Reshaping a minibinder against a DUF1330 domain-containing protein

The starting design is a helical, 72-residue minibinder with no reliably modelled position on its target, a DUF1330 domain-containing protein. All structures and outcomes here are computed rather than measured, so read each effect on binding as a prediction.

Target sequence: MIHMLSGFNLKDDESLETFRADYAAFVKDLEAAGVIAGASPLARRVADTPMDTVEDNPRQYFSVLSFRDRAQLDASYAHIEARAAPGTSSHLTMYRRLRDTVFTCWEDMG

Starting binder: QEIPPEIAEKRAELATKLKGDAAKLVFKKMKQADQGELDATDEEYDAIVEAIKKEGKEETIPSLKEVIDYYR

Here is the predicted structure of the unmutated complex.
């Protein structure tokens, strides 16, 4: 199984409540399209601990998407790009509220 | 934040054809574009072009140019 960690900040004046709703809609779209195997809860950084060592532009929110294999990962990316026009996609609705996105992918080693 | 169908098709082409360092650079720029924050200097554009050439995918350079020019 392959996973993608997304880390990000909200833009100034964006509502966390609105973003949480948009994130849920985005996940639902991906699940309905069959292009993800799962999604983690939306997560918030816990900064007040010595175990949080991030120093350069720490992101305040995180999520993890999971994919069965490389084929599903590639299909998810293609799905997102194909729905960018016309109209507002769930992906664009969500990502327009974000800044400083960073992504890391890994595979379970069993 | 609708985008023209022709730009969406070119983004999808880049996403399917590029695989190495070029794919990572393009992915990062497309996420910035989706956030209304794309800022591609001539140096950054040239770096993507060089990565595409290293992959032997020069046929995608016109699509990259059109996509980047749209967002500038």

Each trial makes replacements in the parent, the best binder so far, and is compared with it.

1. Arg11Gln in the binder's first helix comes with Glu37Lys in a loop, and neither old residue has known contacts. Is the pair bad news for binding? Yes, predicted binding suffers. The variant has no settled position either, so contacts cannot say why.

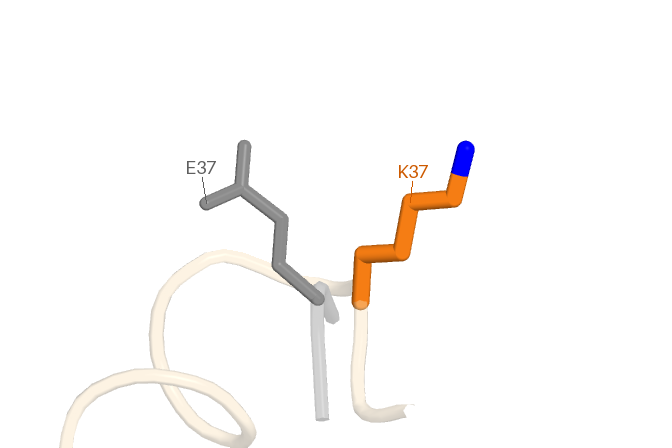
Glu37Lys, with the old binder laid onto the new pose, has the old side chain gray and the new one orange; target residues, blue in close-ups, are too distant to draw. Here and below, any dashes link polar atoms that lie close in one sampled model; only those that persist from model to model count as bonds in the text.

2. Do Gln1His at the binder's tip, Asp34Leu in its second helix and Glu37Asp make it bind better? No, it is predicted to bind worse. Its placement is uncertain before and after, leaving the cause open.

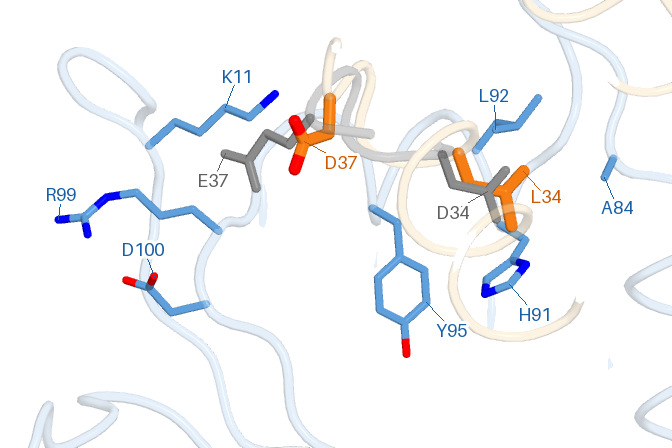
Asp34Leu and Glu37Asp are shown with target Lys11, His91, Tyr95 and Arg99.

3. Would Pro4Ser in the opening loop and Gln35Asp in the second helix be a gain or a loss? A predicted loss. Removing proline can loosen a backbone, but no dependable contacts support that explanation.

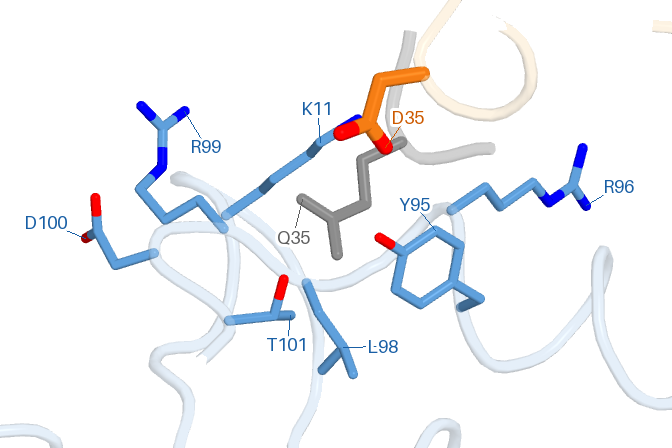
Gln35Asp is shown with target Lys11, Tyr95, Arg96 and Asp100.

4. Is Pro5Val in the first helix, with Asp34Gln and Gln35Met in the second, deleterious to binding? Yes, by prediction. There is still no clear interface to interpret, and the starting design remains the parent.

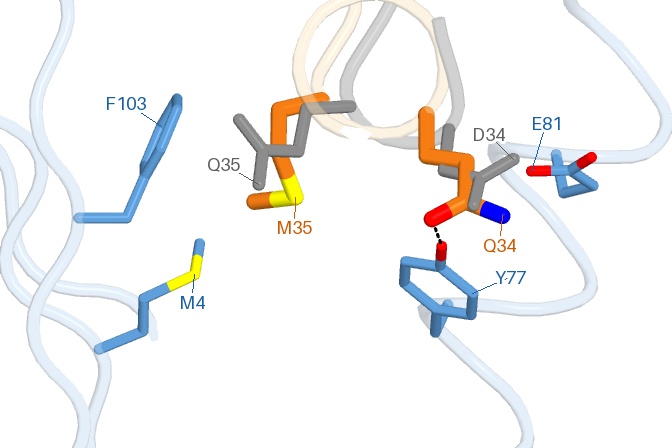
Gln35Met and Asp34Gln appear with target Tyr77, Glu81 and Phe103, the old binder laid onto the new pose.

5. Lys31Met and Gln35Ser change second-helix residues with no established partners. Is binding stronger or weaker? Far stronger, in the prediction, and both carry forward. The binder now has a defined seat: Met31 rests against target His91, Tyr95 and Phe103, while Ser35 hydrogen-bonds through its backbone to target Lys11. Flexible, nonpolar methionine plausibly suits that aromatic patch better than charged lysine, though either replacement could contribute.

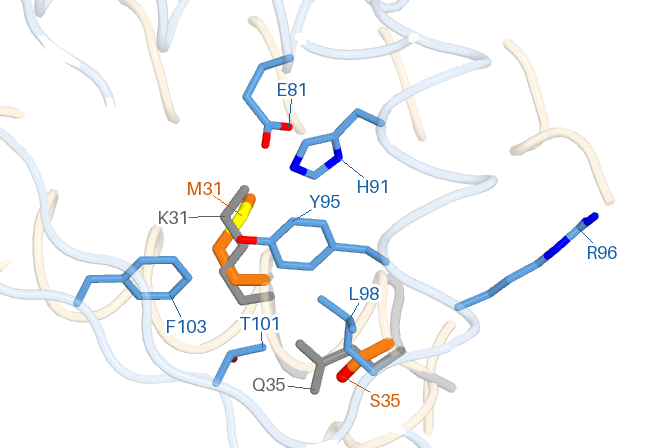
Lys31Met and Gln35Ser are shown with target His91, Tyr95 and Phe103.

6. Binder Phe27 lies against target Tyr77 and Phe103, Met31 covers the aromatic patch, and Ser35 bonds to target Lys11. Are Phe27Gly, Met31Phe and Ser35Phe bad news? Yes, predicted binding suffers badly. The binder loses its defined seat, suggesting that rings added farther along the helix cannot make up for what is removed.

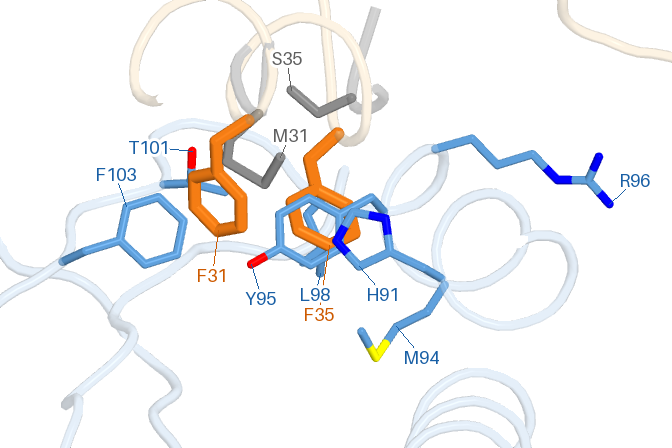
Ser35Phe and Met31Phe, laid onto the parent's pose, appear with target His91, Tyr95 and Phe103.

7. Binder Ile3 touches target Arg83, and binder Arg11, also near that arginine, forms a salt bridge with target Glu81. Do Ile3Leu and Arg11Glu improve binding? No, it is predicted to be far worse, with no reliable placement. Turning an attraction to Glu81 into a repulsion is a likely cause, although the leucine may share the blame.

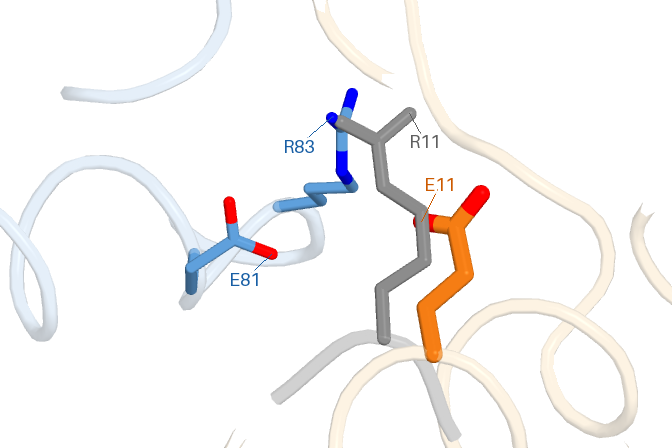
Arg11Glu is shown with target Glu81 and Arg83.

8. Met31Gln, Ser35Asp and Gly36Asp alter the binder's contact with the aromatic patch and the stretch beside target Lys11. A gain or a loss? A large predicted loss, leaving the pose unresolved. Glutamine is about as long as methionine but polar, so it may cover the rings poorly, and the added acids do not rescue it.

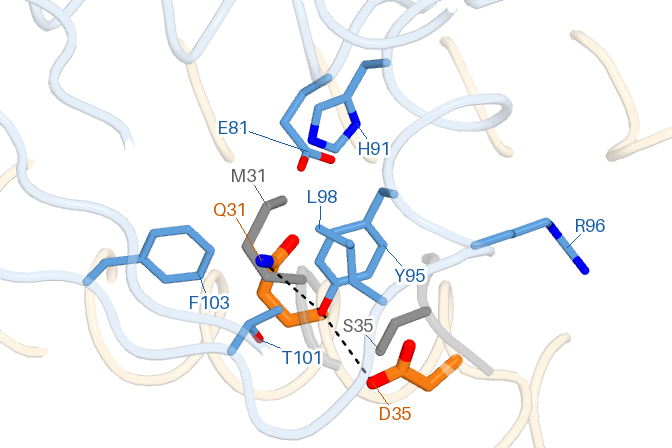
Met31Gln and Ser35Asp are shown with target His91, Tyr95, Arg96 and Phe103.

9. Binder Glu2 grazes target Ser89, Phe27 leans on target Tyr77 and Phe103, and Gly36 brushes target Lys11. Are Glu2Asp, Phe27Leu and Gly36Tyr deleterious together? Yes, severely so in the prediction. No trustworthy interface remains. Losing the ring or crowding a glycine loop could each be responsible.

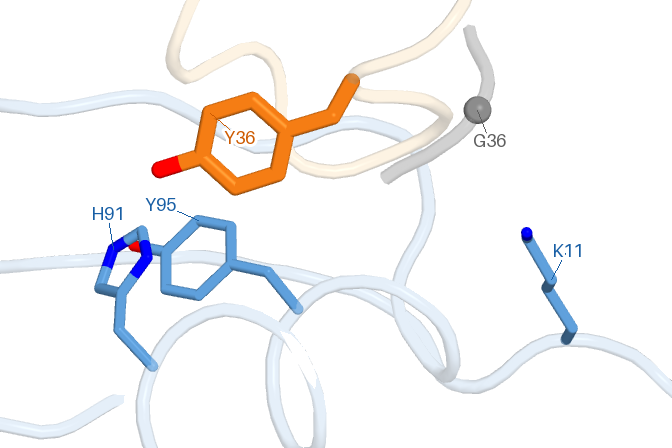
Gly36Tyr, laid onto the parent's pose, appears with target Lys11, His91 and Tyr95.

10. Binder Met30 just reaches target Glu81, while Met31 sits on the aromatic patch. With Met30Arg and Met31Arg, is binding stronger or weaker? Much weaker, as modelled, and the binder's position becomes uncertain. Arginine might pair with Glu81, but returning a positive charge to position 31 probably costs more.

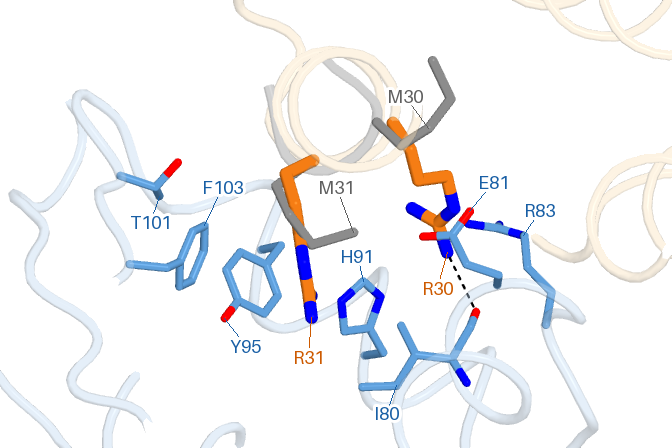
Met31Arg and Met30Arg are shown with target Glu81, Arg83, Tyr95 and Phe103.

11. Binder Asp34 forms a salt bridge with target Arg83, hydrogen-bonds to His91, touches Leu92 and Tyr95, and pairs backbones with Arg96. Binder Phe27 and Ser35 hold their earlier contacts. Are Phe27Trp, Asp34Leu and Ser35His bad news? Yes, predicted binding falls steeply. No clear pose emerges. Leucine cannot supply aspartate's polar side-chain bonds, and the larger rings may fit poorly.

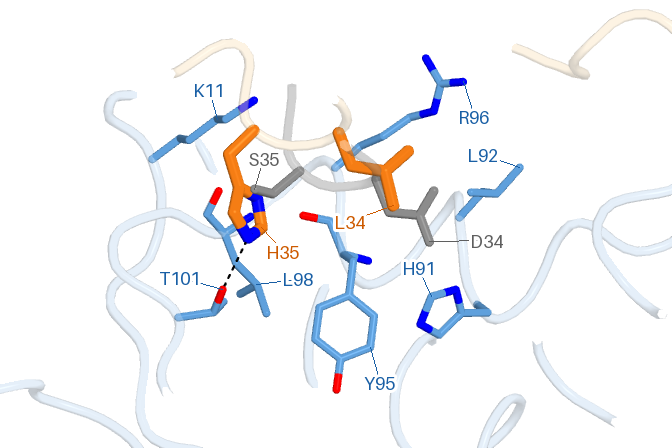
Asp34Leu and Ser35His are shown with target Lys11, His91, Leu92 and Tyr95.

12. Arg11Leu, Asp34Tyr and Ser35Tyr replace partners of target Glu81, Arg83 and Lys11, respectively. Does the binder hold on better? No, its computed binding is far worse. It cannot be placed reliably, perhaps because neutral side chains cannot sustain the parent's salt bridges.

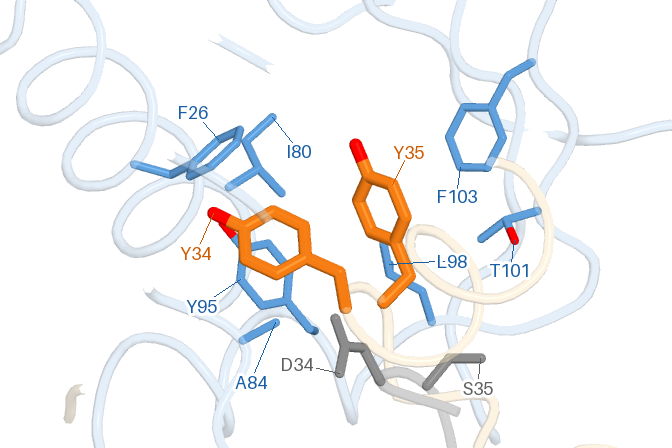
Asp34Tyr and Ser35Tyr are shown with target Ile80, Tyr95 and Phe103.

13. Binder Glu2 skims target Ser89, while Met31 and Asp34 both meet target His91 and Tyr95. Would Glu2Asn, Met31Trp and Asp34Ser be a gain or a loss? A heavy predicted loss, without a settled interface. Tryptophan may be too bulky for methionine's place, and serine lacks aspartate's charge.

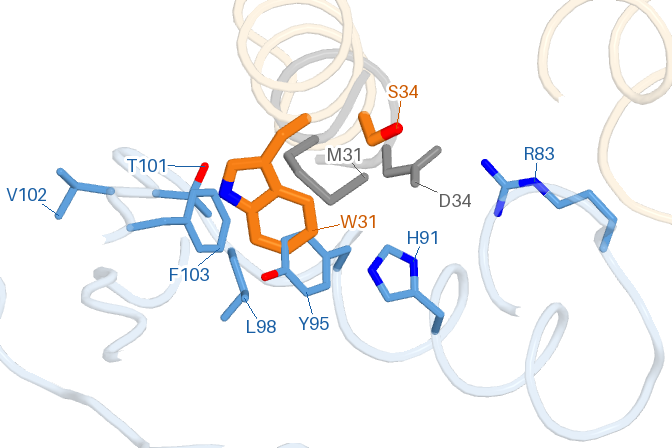
Met31Trp and Asp34Ser, laid onto the parent's pose, appear with target Arg83, His91, Tyr95 and Phe103.

14. Phe27Asp replaces the ring beside target Tyr77 and Phe103, and Asp34Ala trims the partner of target Arg83 and His91. Is this deleterious? Yes, predicted binding drops sharply, and the pose is undetermined. A charge against aromatic rings and the loss of polar bonds are both plausible costs.

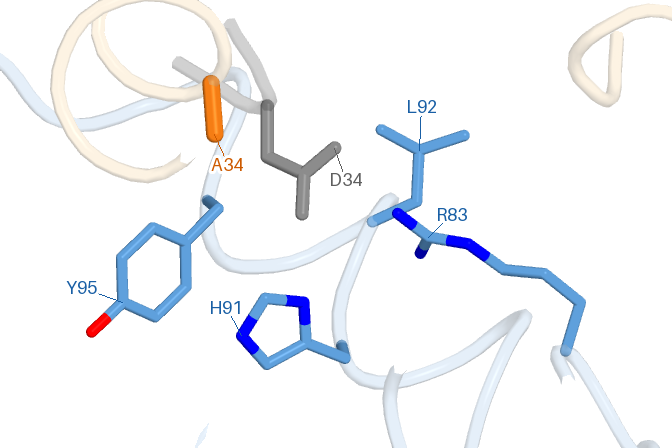
Asp34Ala, laid onto the parent's pose, appears with target Arg83, His91, Leu92 and Tyr95.

15. Binder Met31 occupies the aromatic patch, and Glu37 lies along target Arg99, hydrogen-bonding to the backbone of target Asp100 despite their like charges. Do Met31Gln and Glu37Asp leave binding stronger or weaker? Far weaker, by prediction, with no dependable pose. Glutamine again may be too polar, and aspartate may be too short to keep the bond.

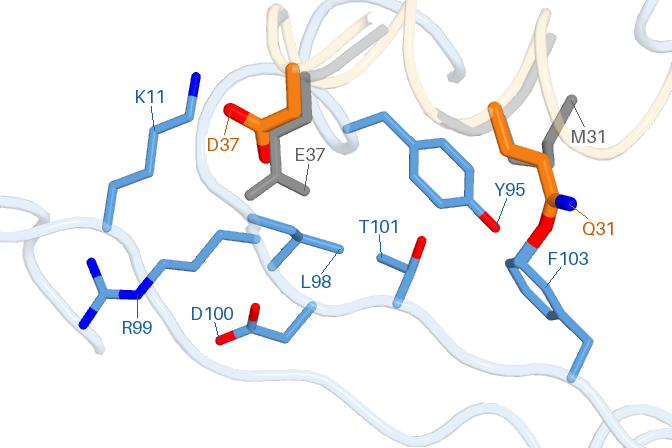
Met31Gln and Glu37Asp are shown with target Tyr95, Arg99, Asp100 and Phe103.

16. Binder Glu2 only grazes target Ser89, Ile3 touches target Arg83, and Lys57 in the binder's fourth helix has no lasting target contact. Are Glu2Asp, Ile3Lys and Lys57Ala bad news? No, good news: predicted binding rises greatly, and all three enter the parent. Asp2 nestles against target Arg83, Ala84, Thr88, Ser89 and Leu92, hydrogen-bonds to Ser89's side chain and backbone, and pairs backbones with Gly87. Lys3 hydrogen-bonds to the target backbone at Ile80, Glu81 and Arg83, and pairs backbones with Ala85. Lysine probably caps exposed carbonyls at the end of the target helix, while the shorter acid fits the following loop. Some packing is lost: binder Ala15, Met31 and Asp34 leave target Glu81, His91 and Leu92, respectively. Glu2Asp also appears in trial 9, so it does not guarantee a gain.

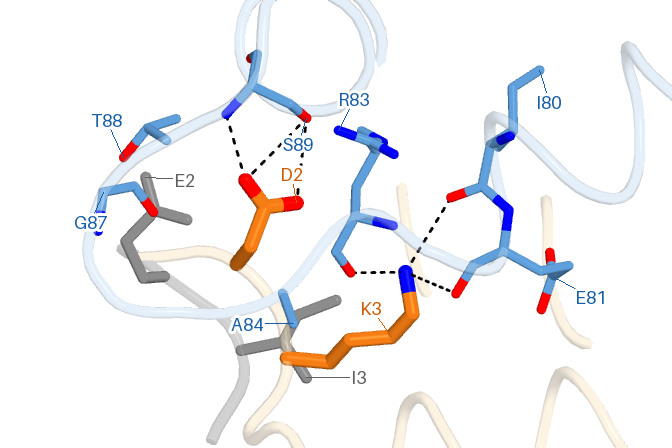
Glu2Asp and Ile3Lys are shown with target Ile80, Glu81, Arg83, Gly87 and Ser89.

17. Asp2Glu and Lys3Ile reverse the replacements gripping that helix end and loop, while keeping binder Ala57. Does binding improve? No, it is predicted to be far worse. Glu2 finds no steady partner, Ile3 touches target Leu92, and binder Arg11 nears the like-charged target Arg83. New packing of binder Ala8 on target Arg83 and binder Ala15 on target Glu81 does not compensate. This points to Asp2 and Lys3, as a pair, as the source of the previous gain.

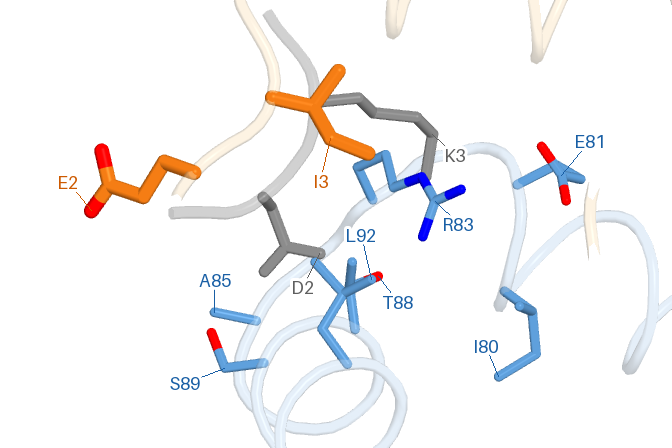
Asp2Glu and Lys3Ile are shown with target Glu81, Arg83, Ser89 and Leu92.

18. In the binder's second helix, Ala23 and Lys29 make no steady contact with the target, and Met30 brushes target Glu81. Would Ala23Gly, Lys29Ala and Met30Phe be a gain or a loss? A predicted gain, and all three carry forward. Phe30 presses against Glu81 and binder Met31 regains target His91, though Lys3 stops packing against target Arg83. The broader ring may fill out the interface, but its effect is not separated from the other replacements.

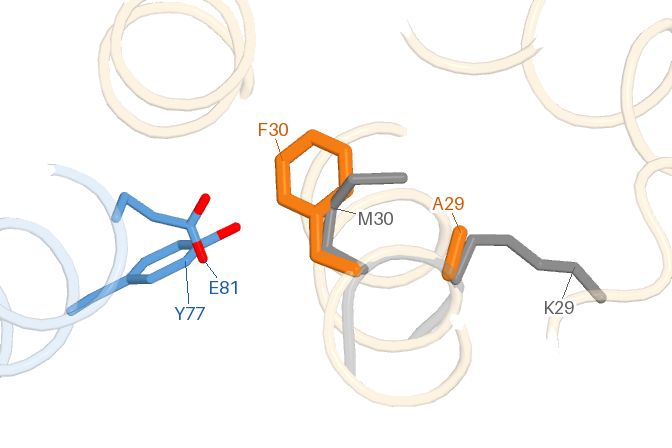
Met30Phe and Lys29Ala are shown with target Tyr77 and Glu81.

19. Binder Gln1 lightly touches target Ala85 through Thr88 and Leu92. Binder Asp34 now rests on target His91 and Tyr95, near the like-charged Glu81. Are Gln1Met and Asp34Asn deleterious? Yes, the predicted loss is large. Met1 meets target Ala85 and Pro86, Asn34 retains His91 and Tyr95, and binder Pro5 reaches target Ala84, but binder Asp2 loses its packing on target Ser89. The opening loop may be disturbed, though these small shifts hardly explain so large a drop.

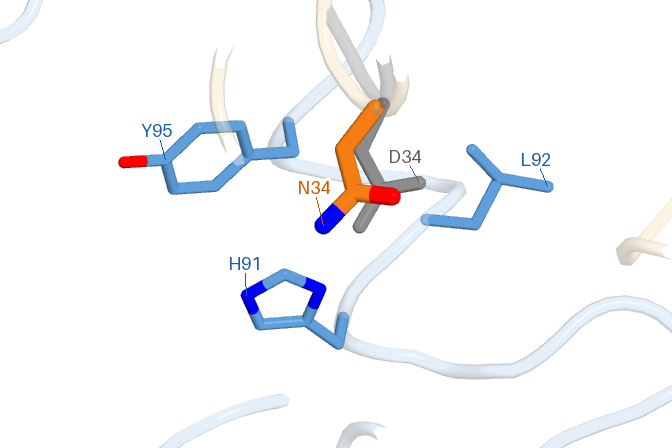
Asp34Asn is shown with target His91, Leu92 and Tyr95.

The best design comes from trial 18, with a confidently modelled interface and far better predicted binding than the start. It carries Glu2Asp, Ile3Lys, Ala23Gly, Lys29Ala, Met30Phe, Lys31Met, Gln35Ser and Lys57Ala.

Final binder: QDKPPEIAEKRAELATKLKGDAGKLVFKAFMQADSGELDATDEEYDAIVEAIKKEGAEETIPSLKEVIDYYR

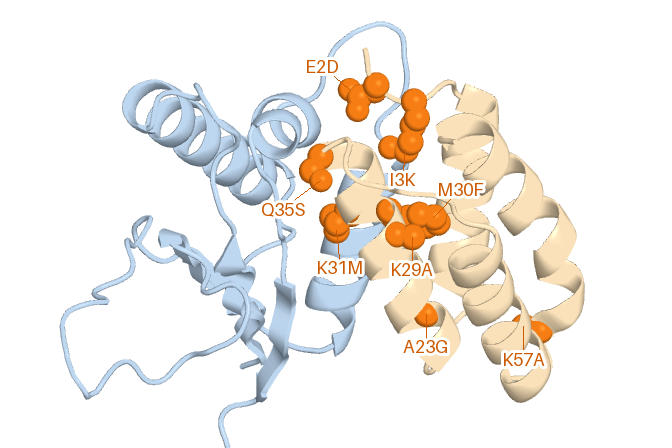
The whole final complex has the target pale blue, the binder pale orange and the side chains that differ from the start as orange spheres.

The predictions favor a polar grip from the binder's opening loop beside nonpolar packing from its second helix. The grip uses a short acid, Asp2, against the target loop around Ser89, and Lys3 at the target helix end. Nearby, target Glu81 takes a salt bridge from binder Arg11 and packing from Phe30. The target's aromatic surface of Tyr77, His91, Tyr95 and Phe103 is best served by the binder's small Ala15, aromatic Phe27 and flexible Met31. Beyond them, the models favor binder Asp34 beside target His91 and Tyr95, a small Ser35 whose backbone reaches target Lys11, and the longer acid Glu37 at target Arg99 and Asp100.

On the binder, the predictions discourage charged, polar or aromatic residues at 31, bulky or acidic ones at 35 and 36, reverting Asp2 and Lys3, and replacing Arg11, Phe27, Asp34 or Glu37. Because every trial combines replacements, each preference for a single position remains an inference.